# Shaping an antibody interface on 5-hydroxyisourate hydrolase

The antibody Fv in this study covered a surface of bacterial 5-hydroxyisourate hydrolase built mostly from strands and loops. The strands presented a patch of leucine, valine and alanine side chains beside a histidine, with threonines, a tyrosine and several charged residues nearby.

Target sequence: MISTHILDTTKGVAAKGVAVTLEKQEGASWTKIGSDKTNADGRIVFDCPKVAGVYRLTFMVEDYFKGEEHFFMNTPIIFNIKNTERKYHVPMLLNPYGYSTYRGT

Starting Fv: VH: EVQLVQSGAEVKKPGASVKVSCKASGYTDDINLIHWVRQAPGQGLEWIGPIVLQAGITTYRRKFQGRVTMTADTSTSTVYMELSSLRSEDTAVYYCARFNFSQSSLAYWGQGTLVTVSS VL: DVQVTQSPSSLSASVGDRVTITCRSSQSATDSDGNILLSWYLHKPGKAPQLLIYEGSNRASGVPDRFSGSGSGTDFTLTISSLQPEDFATYYCQQIYEETITFGQGTKVEIK

Predicted complex (target, then binder):
């Protein structure tokens, strides 16, 4: 299980309606696992296979900031899963000109 | 269940500093956005500022800039608020509160910490 | 700066009375996505504040039906339909605007 949570640091509230795509690396290409939008509290939970490997979350921040000045287009975050028996949470702190992400505990 | 447990009451002299702790339990992998709020005797609730536990990102209300420092220790799920150059008007109950993103509100509150500043 | 003003500052009422508290802000509590970022809290001496109403009109878990919130934009109302003895407290509205939290000055409700 892979999840994310997005805080809009300019507004001080959850970033609602951010589209996010989860993919798994298969050889030289990426296979889509799921796609969803953050809910009212800024969250997505992806149901994904318990398979070790390299995963990518792509945050579609361009559409979220439409009509506002911003720097980033869409932001891919690539990470490696070795232990398939735990849950992984990858939060994002987001503003128009920057972001921070980390592995949740 | 989310619980916030604060450090005990403090008595300080003018000009000193105080550091109040707030330990979050019932922690999820979510962003922990914790706000500090105080209430002086006979006064209303006064917002001080937030801290994001995992990232240490803070924004202080302008009134407190230069006197307040917020820090975090992720290994213990604890945030701290330090107020320096204490004055008698800083006598108050200090609360930490965790933001609930689905409600856009301060849904979970610590028990409060009384800080008394007296000569 | 956002200014949030409650009316009245205090009131006395009897058990069973309908109580109305207003909250007015210098800035709309409705964000660009249509979310209402205004909450109401109950605060009793010696206890932590308790969330009553979030997003203008939604009751928090465990809050009795006699509490209701209404309003939009800059004007909001908390209503207690039938005041009970345990409702003696100070009530605060609270707004989020551009990461800043502002509380109203509070309304003290005294039971006769």
């Amino acid at each position: 299980m892979i999840s994310t949570h997005i805080l809009d640091t300019t507004k001080g509230v959850a970033a609602k309606g951010v589209a996010v795509t989860l993919e798994k690396q298969e050889g030289a290409s990426w296979t889509k696992i799921g796609s969803d939008k953050t809910n009212a509290d800024g969250r997505i939970v992806f149901d994904c296979p318990k398979v070790a490997g390299v995963y990518r979350l792509t945050f579609m921040v361009e559409d979220y900031f439409k009509g506002e000045e911003h720097f980033f287009m869409n932001t891919p975050i690539i990470f490696n899963i070795k232990n398939t028996e735990r849950k992984y949470h990858v939060p994002m702190l987001l503003n128009p000109y920057g972001y921070s992400t980390y592995r949740g505990t | 269940e989310v619980q916030l447990v604060q450090s005990g009451a403090e008595v300080k002299k003018p000009g000193a500093s105080v550091k109040v702790s707030c330990k979050a339990s019932g922690y999820t992998d979510d962003i922990n956005l914790i706000h500090w709020v105080r209430q002086a005797p006979g006064q209303g609730l006064e917002w001080i500022g937030p801290i994001v536990l995992q990232a240490g990102i803070t924004t202080y209300r302008r009134k407190f800039q230069g006197r307040v420092t917020m820090t975090a220790d992720t290994s213990t799920s604890t945030v701290y608020m330090e107020l320096s150059s204490l004055r008698s008007e800083d006598t108050a109950v200090y609360y930490c509160a965790r933001f609930n993103f689905s409600q856009s509100s301060l849904a979970y509150w610590g028990q409060g910490t009384l800080v008394t500043v007296s000569s | 700066d956002v200014q949030v003003t409650q009316s009245p500052s205090s009131l006395s009422a009897s058990v069973g009375d309908r109580v109305t508290i207003t909250c007015r802000s210098s800035q709309s509590a409705t964000d660009s996505d249509g979310n209402i970022l205004l909450s109401w809290y109950l605060h009793k001496p010696g206890k932590a504040p308790q969330l009553l109403i979030y997003e203008g009109s939604n009751r928090a878990s465990g809050v009795p039906d006699r509490f209701s919130g209404s309003g939009s934009g800059t004007d909001f109302t908390l209503t207690i339909s039938s005041l009970q003895p345990e409702d003696f407290a100070t009530y605060y509205c609270q707004q989020i605007y551009e990461e800043t939290i502002t509380f109203g000055q509070g309304t003290k409700v005294e039971i006769k």

Numbering runs sequentially along each chain and follows no antibody scheme. Binder residues are labelled heavy or light, and all others belong to the target. Every structure and every effect on binding described here was computed, not measured.

In the starting model, heavy-chain loops covered target H5, L7, V13, A14, P91 and L93 and reached out to R43 and Y102. The light chain met target K11 and V13. Each step applied one or more edits to the template, meaning the best design up to that point, and was judged against it.

## Heavy-chain loops and the neighbouring rim

Step 1 made the edit heavy Q54L in CDR-H2, where the glutamine had rested against target Y102. The computed verdict was reduced binding, so the starting design remained the template. The variant could not be placed reliably on the target. Leucine is close to glutamine in size but lacks its amide, which suggests that a polar tip suited this site.

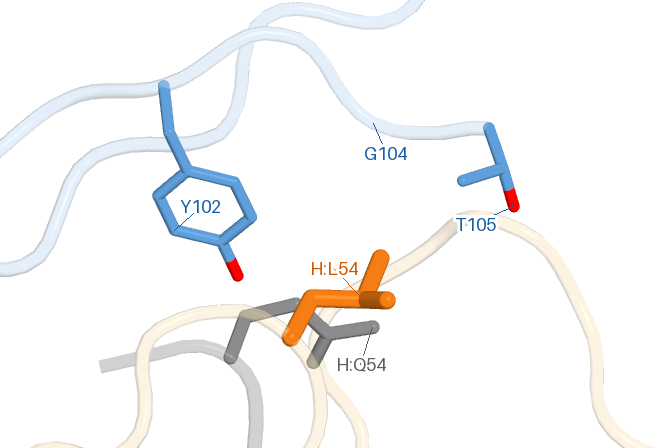
Heavy Q54L is shown near target Y102, G104 and T105, with the old side chain gray, the new one orange and target residues blue. Only one of the repeated predictions is pictured each time, with dashes for its possible hydrogen bonds; only those that persist from model to model count as bonds in the text.

Step 2 combined heavy S104R, light I36D and light T100I. The serine had only grazed target V13, and neither light residue had made a lasting contact. One would expect this variant to bind more weakly than the template, and it was set aside. Its binding mode was uncertain. The new charges may have disturbed the loops, but no single edit could be blamed.

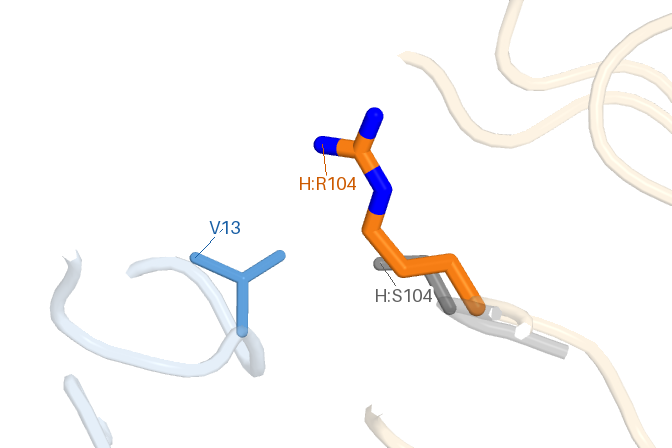
Heavy S104R is shown beside target V13.

Step 3 introduced heavy Y27F, heavy I31V and light E98D. The isoleucine had nestled among target H5, L7, P91 and L93, whereas the tyrosine had no regular partner and the glutamate only brushed T10 and K11. With these edits installed, the Fv was predicted to be an inferior binder, and its position was unresolved. Shortening the well-packed isoleucine was a plausible cause, although that edit was not tested alone.

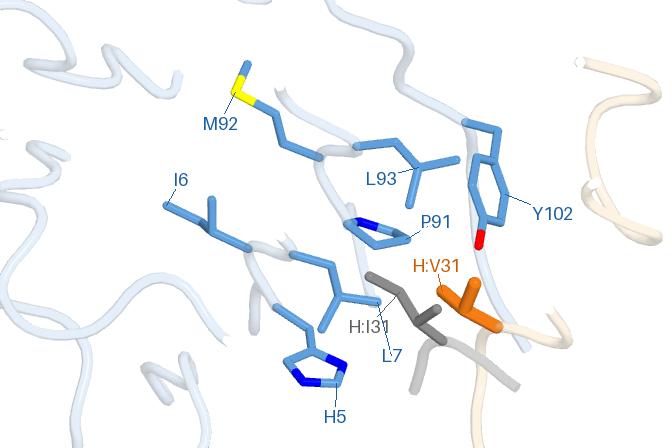
Heavy I31V is shown among target H5, L7, P91 and L93.

Step 4 made heavy S102D in CDR-H3, replacing a serine just within reach of target D41. The prediction was for reduced binding. No dependable complex emerged, but repulsion between the new carboxylate and that of D41 was a likely explanation.

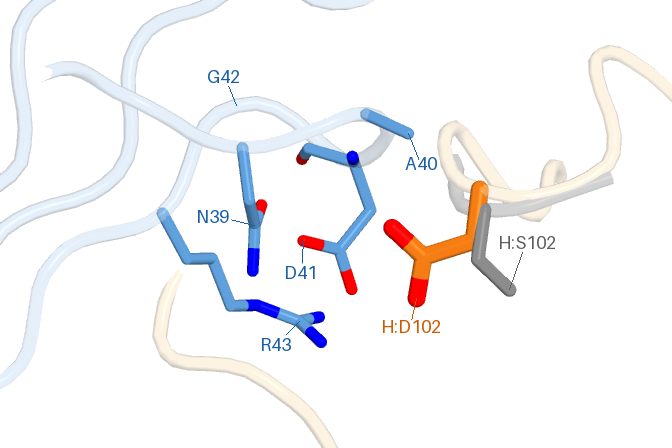
Heavy S102D is overlaid on the earlier design's pose near target A40, D41 and R43.

Step 5 tested heavy I31R, again replacing the isoleucine that lay against target H5, L7, P91 and L93. This variant was expected to hold the target more weakly, leaving the template unchanged. Its contacts could not be established. A largely nonpolar site would probably offer little compensation for stripping water from a charged guanidinium group.

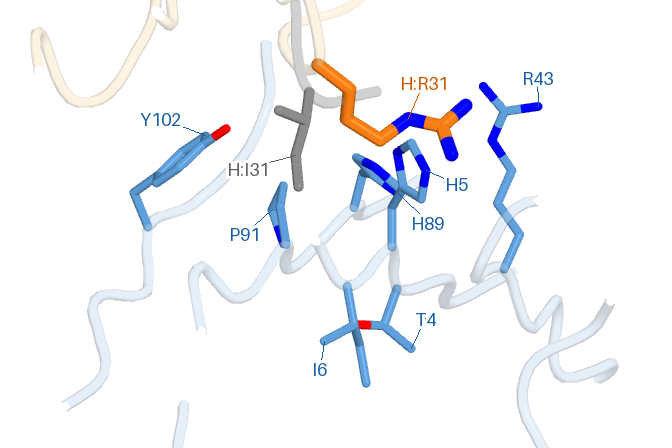
Heavy I31R is overlaid on the earlier design's pose near target H5, R43 and P91.

## Around target L93 and V13

Step 6 made heavy I57Y in CDR-H2, where the isoleucine had touched target L93. With tyrosine installed, the Fv was predicted to be a far superior binder, and it became the template. Heavy Y57 kept the L93 contact and also reached target T9, while nearby heavy A55 settled against Y102. The larger, flat ring appeared to bridge strand and loop in a way that isoleucine could not.

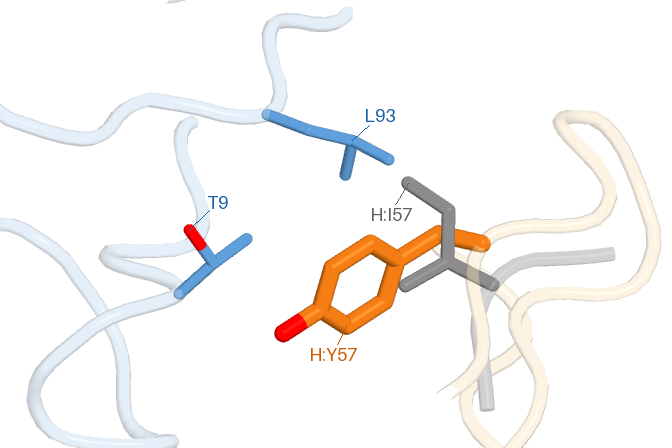
Heavy I57Y is shown with target T9 and L93.

Step 7 tried heavy Y57L, exchanging the ring that spanned target T9 and L93 for a branched aliphatic group. The modelled verdict was greatly reduced binding, so tyrosine stayed. The variant had no trustworthy pose. Since both leucine and isoleucine fared worse than tyrosine, hydrophobicity alone seemed insufficient here.

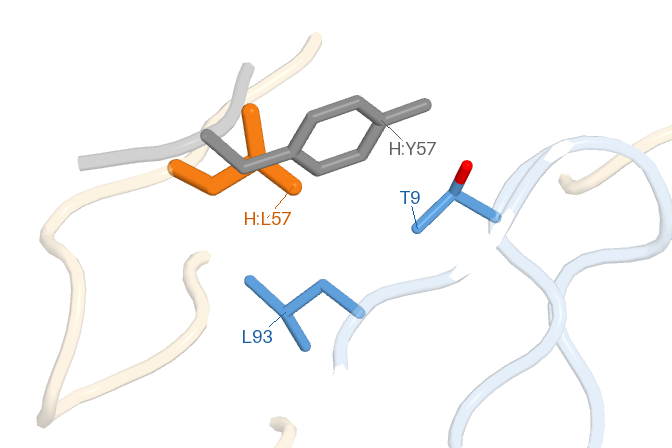
Heavy Y57L is shown beside target T9 and L93.

Step 8 made heavy F99L in CDR-H3, where the phenylalanine had leaned on target V13. One would expect the result to bind far more weakly than the template. Its placement was unclear, but the smaller leucine may have left a gap over V13 or given the loop less support.

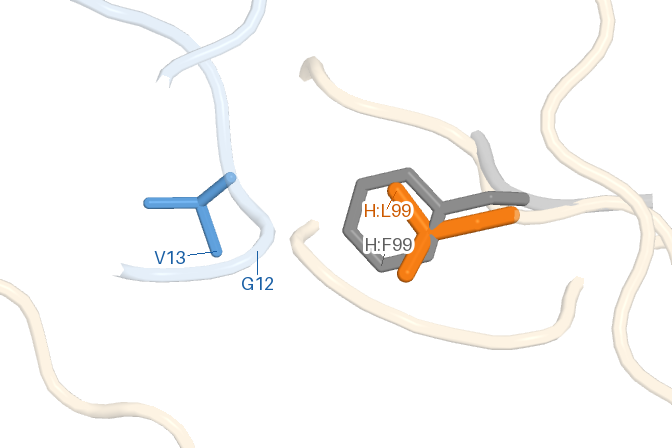
Heavy F99L is overlaid on the earlier design's pose beside target G12 and V13.

## The light chain at target K11

Step 9 introduced light D33E in CDR-L1, lengthening an aspartate that had formed a salt bridge with target K11. The edited Fv was predicted to be a roughly equivalent binder, and the template kept its aspartate. The glutamate made only glancing contact with K11, so the salt bridge may have contributed little, as is common for ion pairs exposed to water.

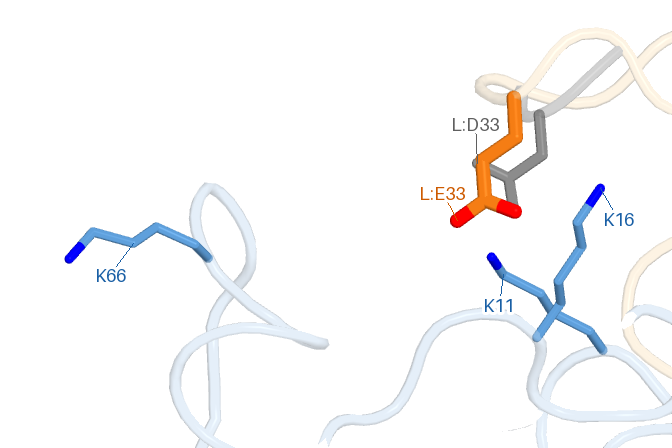
Light D33E is shown with target K11, K16 and K66.

Step 10 made light E99G in CDR-L3. In the current template, the glutamate's backbone was hydrogen-bonded to the backbones of target T10 and K11. The computed verdict was improved binding, and the edit joined heavy Y57 in the template. Glycine retained the same bonds, so the contacts did not explain the gain. Its conformational freedom may have let the backbones pair with less strain.

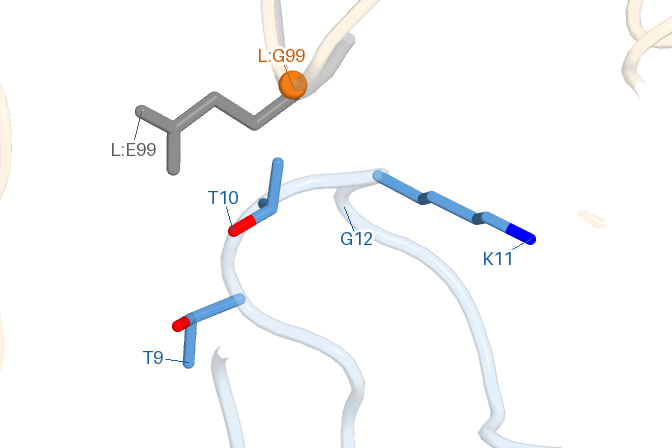
Light E99G is shown alongside target T9, T10, K11 and G12.

## The strand patch and its flanking loops

Step 11 repeated heavy Y57L, now alongside light G99, with the tyrosine still lying against target T9 and L93. The variant was expected to bind far more weakly than the template. This time a pose was available: leucine touched T9 but not L93. Isoleucine had done the reverse, supporting the inference that tyrosine's advantage lay in covering both.

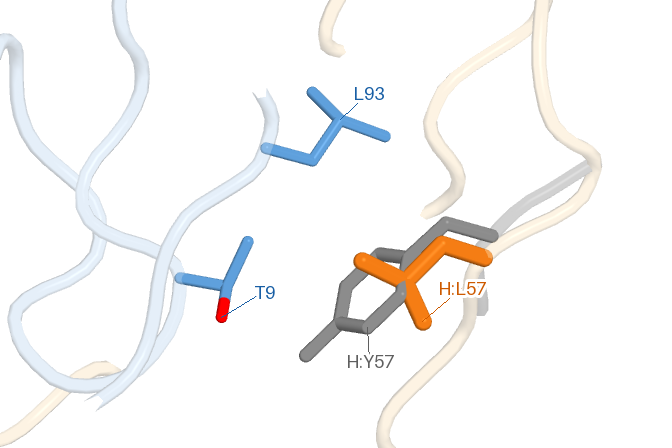
Heavy Y57L is shown near target T9 and L93.

Step 12 combined heavy L33S, heavy Y57N and heavy S102R. The leucine had contacted target L7, the tyrosine had covered T9 and L93, and the serine had skimmed D41. With all three installed, the Fv was predicted to be a far inferior binder, with no well-defined pose. Trading large packing groups for small polar ones probably cost more than an arginine near D41 could repay, though the effects could not be separated.

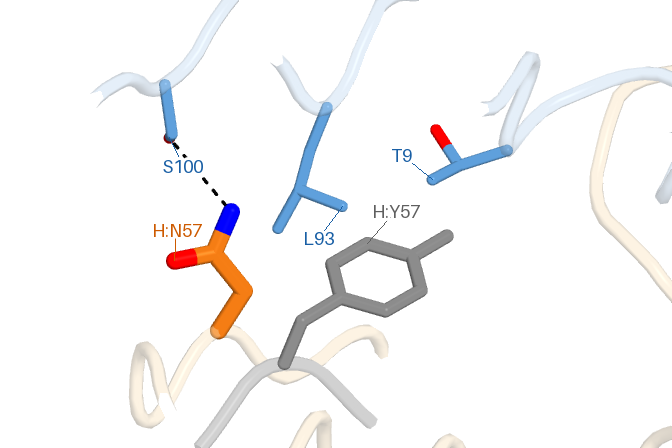
Heavy Y57N is shown with target T9, L93 and S100.

Step 13 made heavy I31N. In this template, the isoleucine sat against target H5, I6, L7, P91 and L93, and its backbone formed a hydrogen bond to H5. The predicted verdict was sharply reduced binding, and the new contacts were uncertain. Asparagine is neutral and compact, so the shortcoming it shared with arginine was probably polarity in a hydrophobic site.

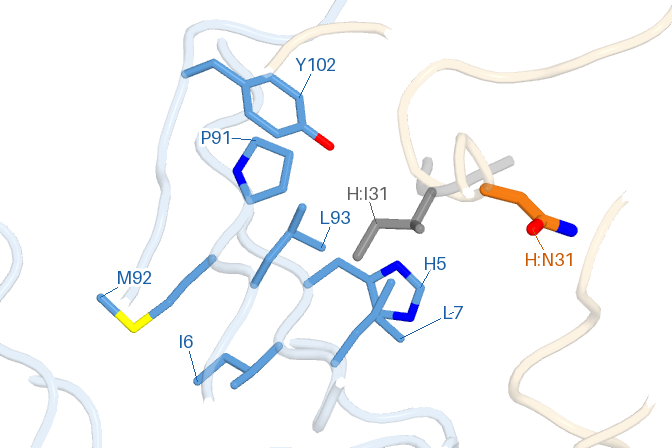
Heavy I31N is shown among target H5, I6, L7, P91 and L93.

Step 14 tested heavy S102M at the serine bordering target D41. One would expect this variant to bind much more weakly, and it was not kept. Methionine lay against D41, heavy F99 and heavy F101 picked up contact with target G12, and heavy S104 hydrogen-bonded to the G12 backbone. However, heavy I31 lost target I6, heavy L33 lost L7 and heavy Y57 lost T9. Accommodating the longer side chain apparently shifted the Fv away from more valuable packing, a reason to inspect the whole interface after any edit.

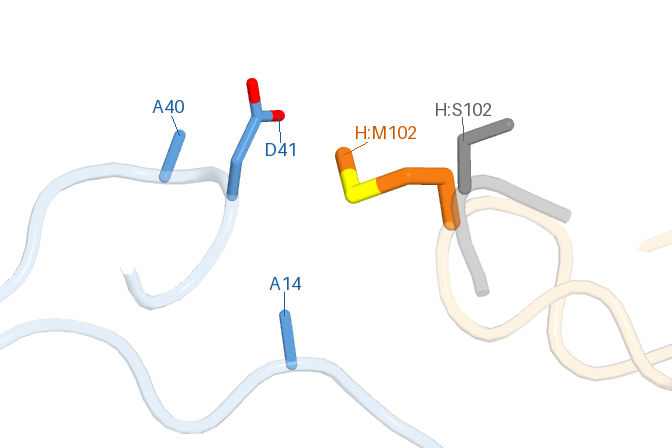
Heavy S102M is shown near target A14, A40 and D41, with the earlier binder overlaid on the new pose.

Step 15 applied heavy Q54L to the current template, in which the glutamine still met target Y102. With leucine in place, the Fv was modelled as a much poorer binder and had no settled orientation. Agreement with step 1 suggested that the preference for glutamine held across both backgrounds.

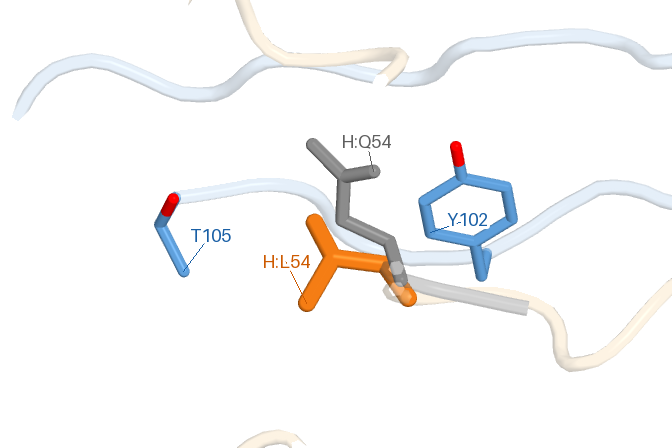
Heavy Q54L is shown beside target Y102 and T105.

Step 16 made heavy F101D, replacing a CDR-H3 ring that had covered target H5, L7, V13 and A14. The computed verdict was greatly reduced binding. No reliable pose was found, but aspartate would both remove a broad packing surface and bring a charge onto mostly nonpolar strands.

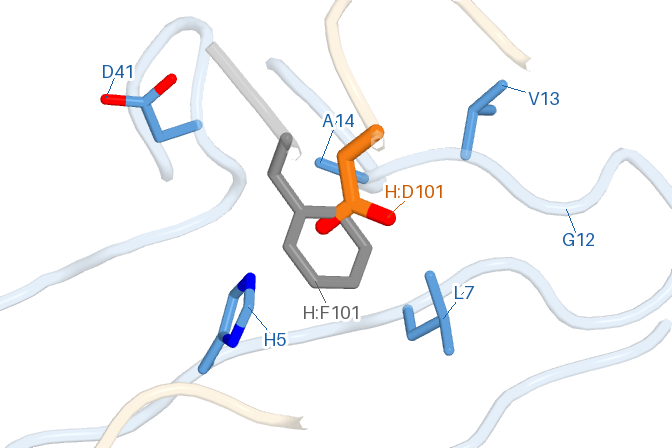
Heavy F101D is shown with target H5, L7, V13 and A14.

Step 17 combined heavy T28D, heavy I31M and heavy S102T. The original threonine had no persistent target contact, the isoleucine occupied the site around target H5, L7 and L93, and the serine lightly touched D41. This variant was expected to bind more tightly, and it became the template with all three edits.

Heavy D28 still had no stable partner. Heavy M31 rested on target H5, L7 and L93, giving up I6, P91 and the backbone bond to H5, while heavy T102 hydrogen-bonded to D41. Heavy D30 left target H5 and R43 to contact G104 and hydrogen-bond with T105, and heavy F101 lost L7. The bond to D41 or the rearranged CDR-H1 could have driven the gain, but no edit could be credited individually.

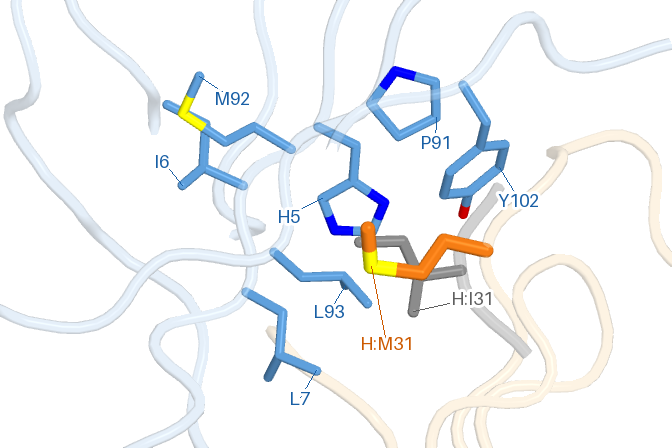
Heavy I31M is shown among target H5, L7, P91 and L93.

Step 18 introduced heavy M31R, heavy F99H and light G99T. The methionine had touched target H5, L7 and L93, the phenylalanine had met V13, and the glycine had paired with the backbone of T10 and K11. With these installed, the Fv was predicted to be a far inferior binder, and the template stood. The pose was indeterminate and the edits inseparable, though arginine at heavy position 31 had already been unfavorable alone.

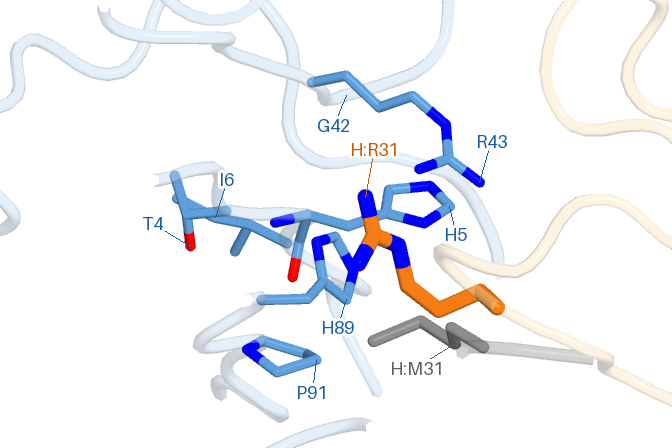
Heavy M31R is overlaid on the earlier design's pose near target H5, R43 and P91.

## The whole interface

The best design came from step 17. It carried heavy T28D, I31M, I57Y and S102T together with light E99G, and was predicted to bind far better than the start, with a confidently modelled interface.

Final Fv: VH: EVQLVQSGAEVKKPGASVKVSCKASGYDDDMNLIHWVRQAPGQGLEWIGPIVLQAGYTTYRRKFQGRVTMTADTSTSTVYMELSSLRSEDTAVYYCARFNFTQSSLAYWGQGTLVTVSS VL: DVQVTQSPSSLSASVGDRVTITCRSSQSATDSDGNILLSWYLHKPGKAPQLLIYEGSNRASGVPDRFSGSGSGTDFTLTISSLQPEDFATYYCQQIYEGTITFGQGTKVEIK

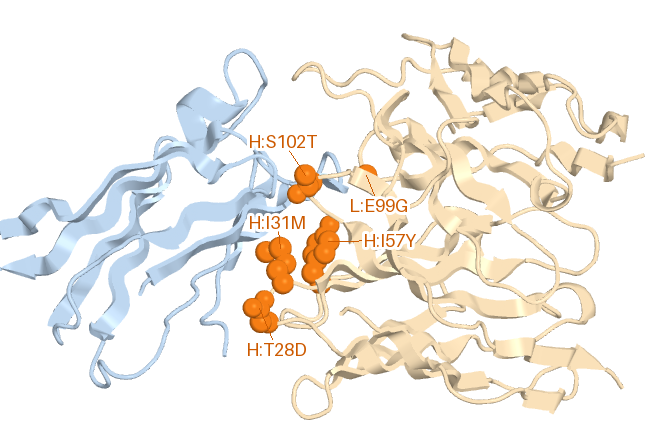
The final complex is shown with the target pale blue, the binder pale orange and side chains that differ from the start as orange spheres.

Against this target, the predictions favored nonpolar cover over the strands. Heavy position 31 suited isoleucine or methionine against target H5, L7 and L93, with heavy L33 also on L7. Aromatic rings were preferred at heavy Y57, spanning target T9 and L93, at heavy F99 over V13, and at heavy F101 against H5 and A14.

Around that core, they favored glutamine at heavy position 54 beside target Y102, a small hydroxyl-bearing residue at heavy position 102 beside D41, and glycine at light position 99 for backbone pairing with T10 and K11. The final model also placed heavy D30 against target T105 and formed salt bridges from heavy D29 to R43, light D33 to K11 and light E55 to K16. Of these, only light D33 was varied, and glutamate served about as well.

The predictions disfavored charged or polar residues on the hydrophobic patch, smaller replacements for the three aromatic rings, leucine at heavy position 54, and an acidic or long side chain next to target D41.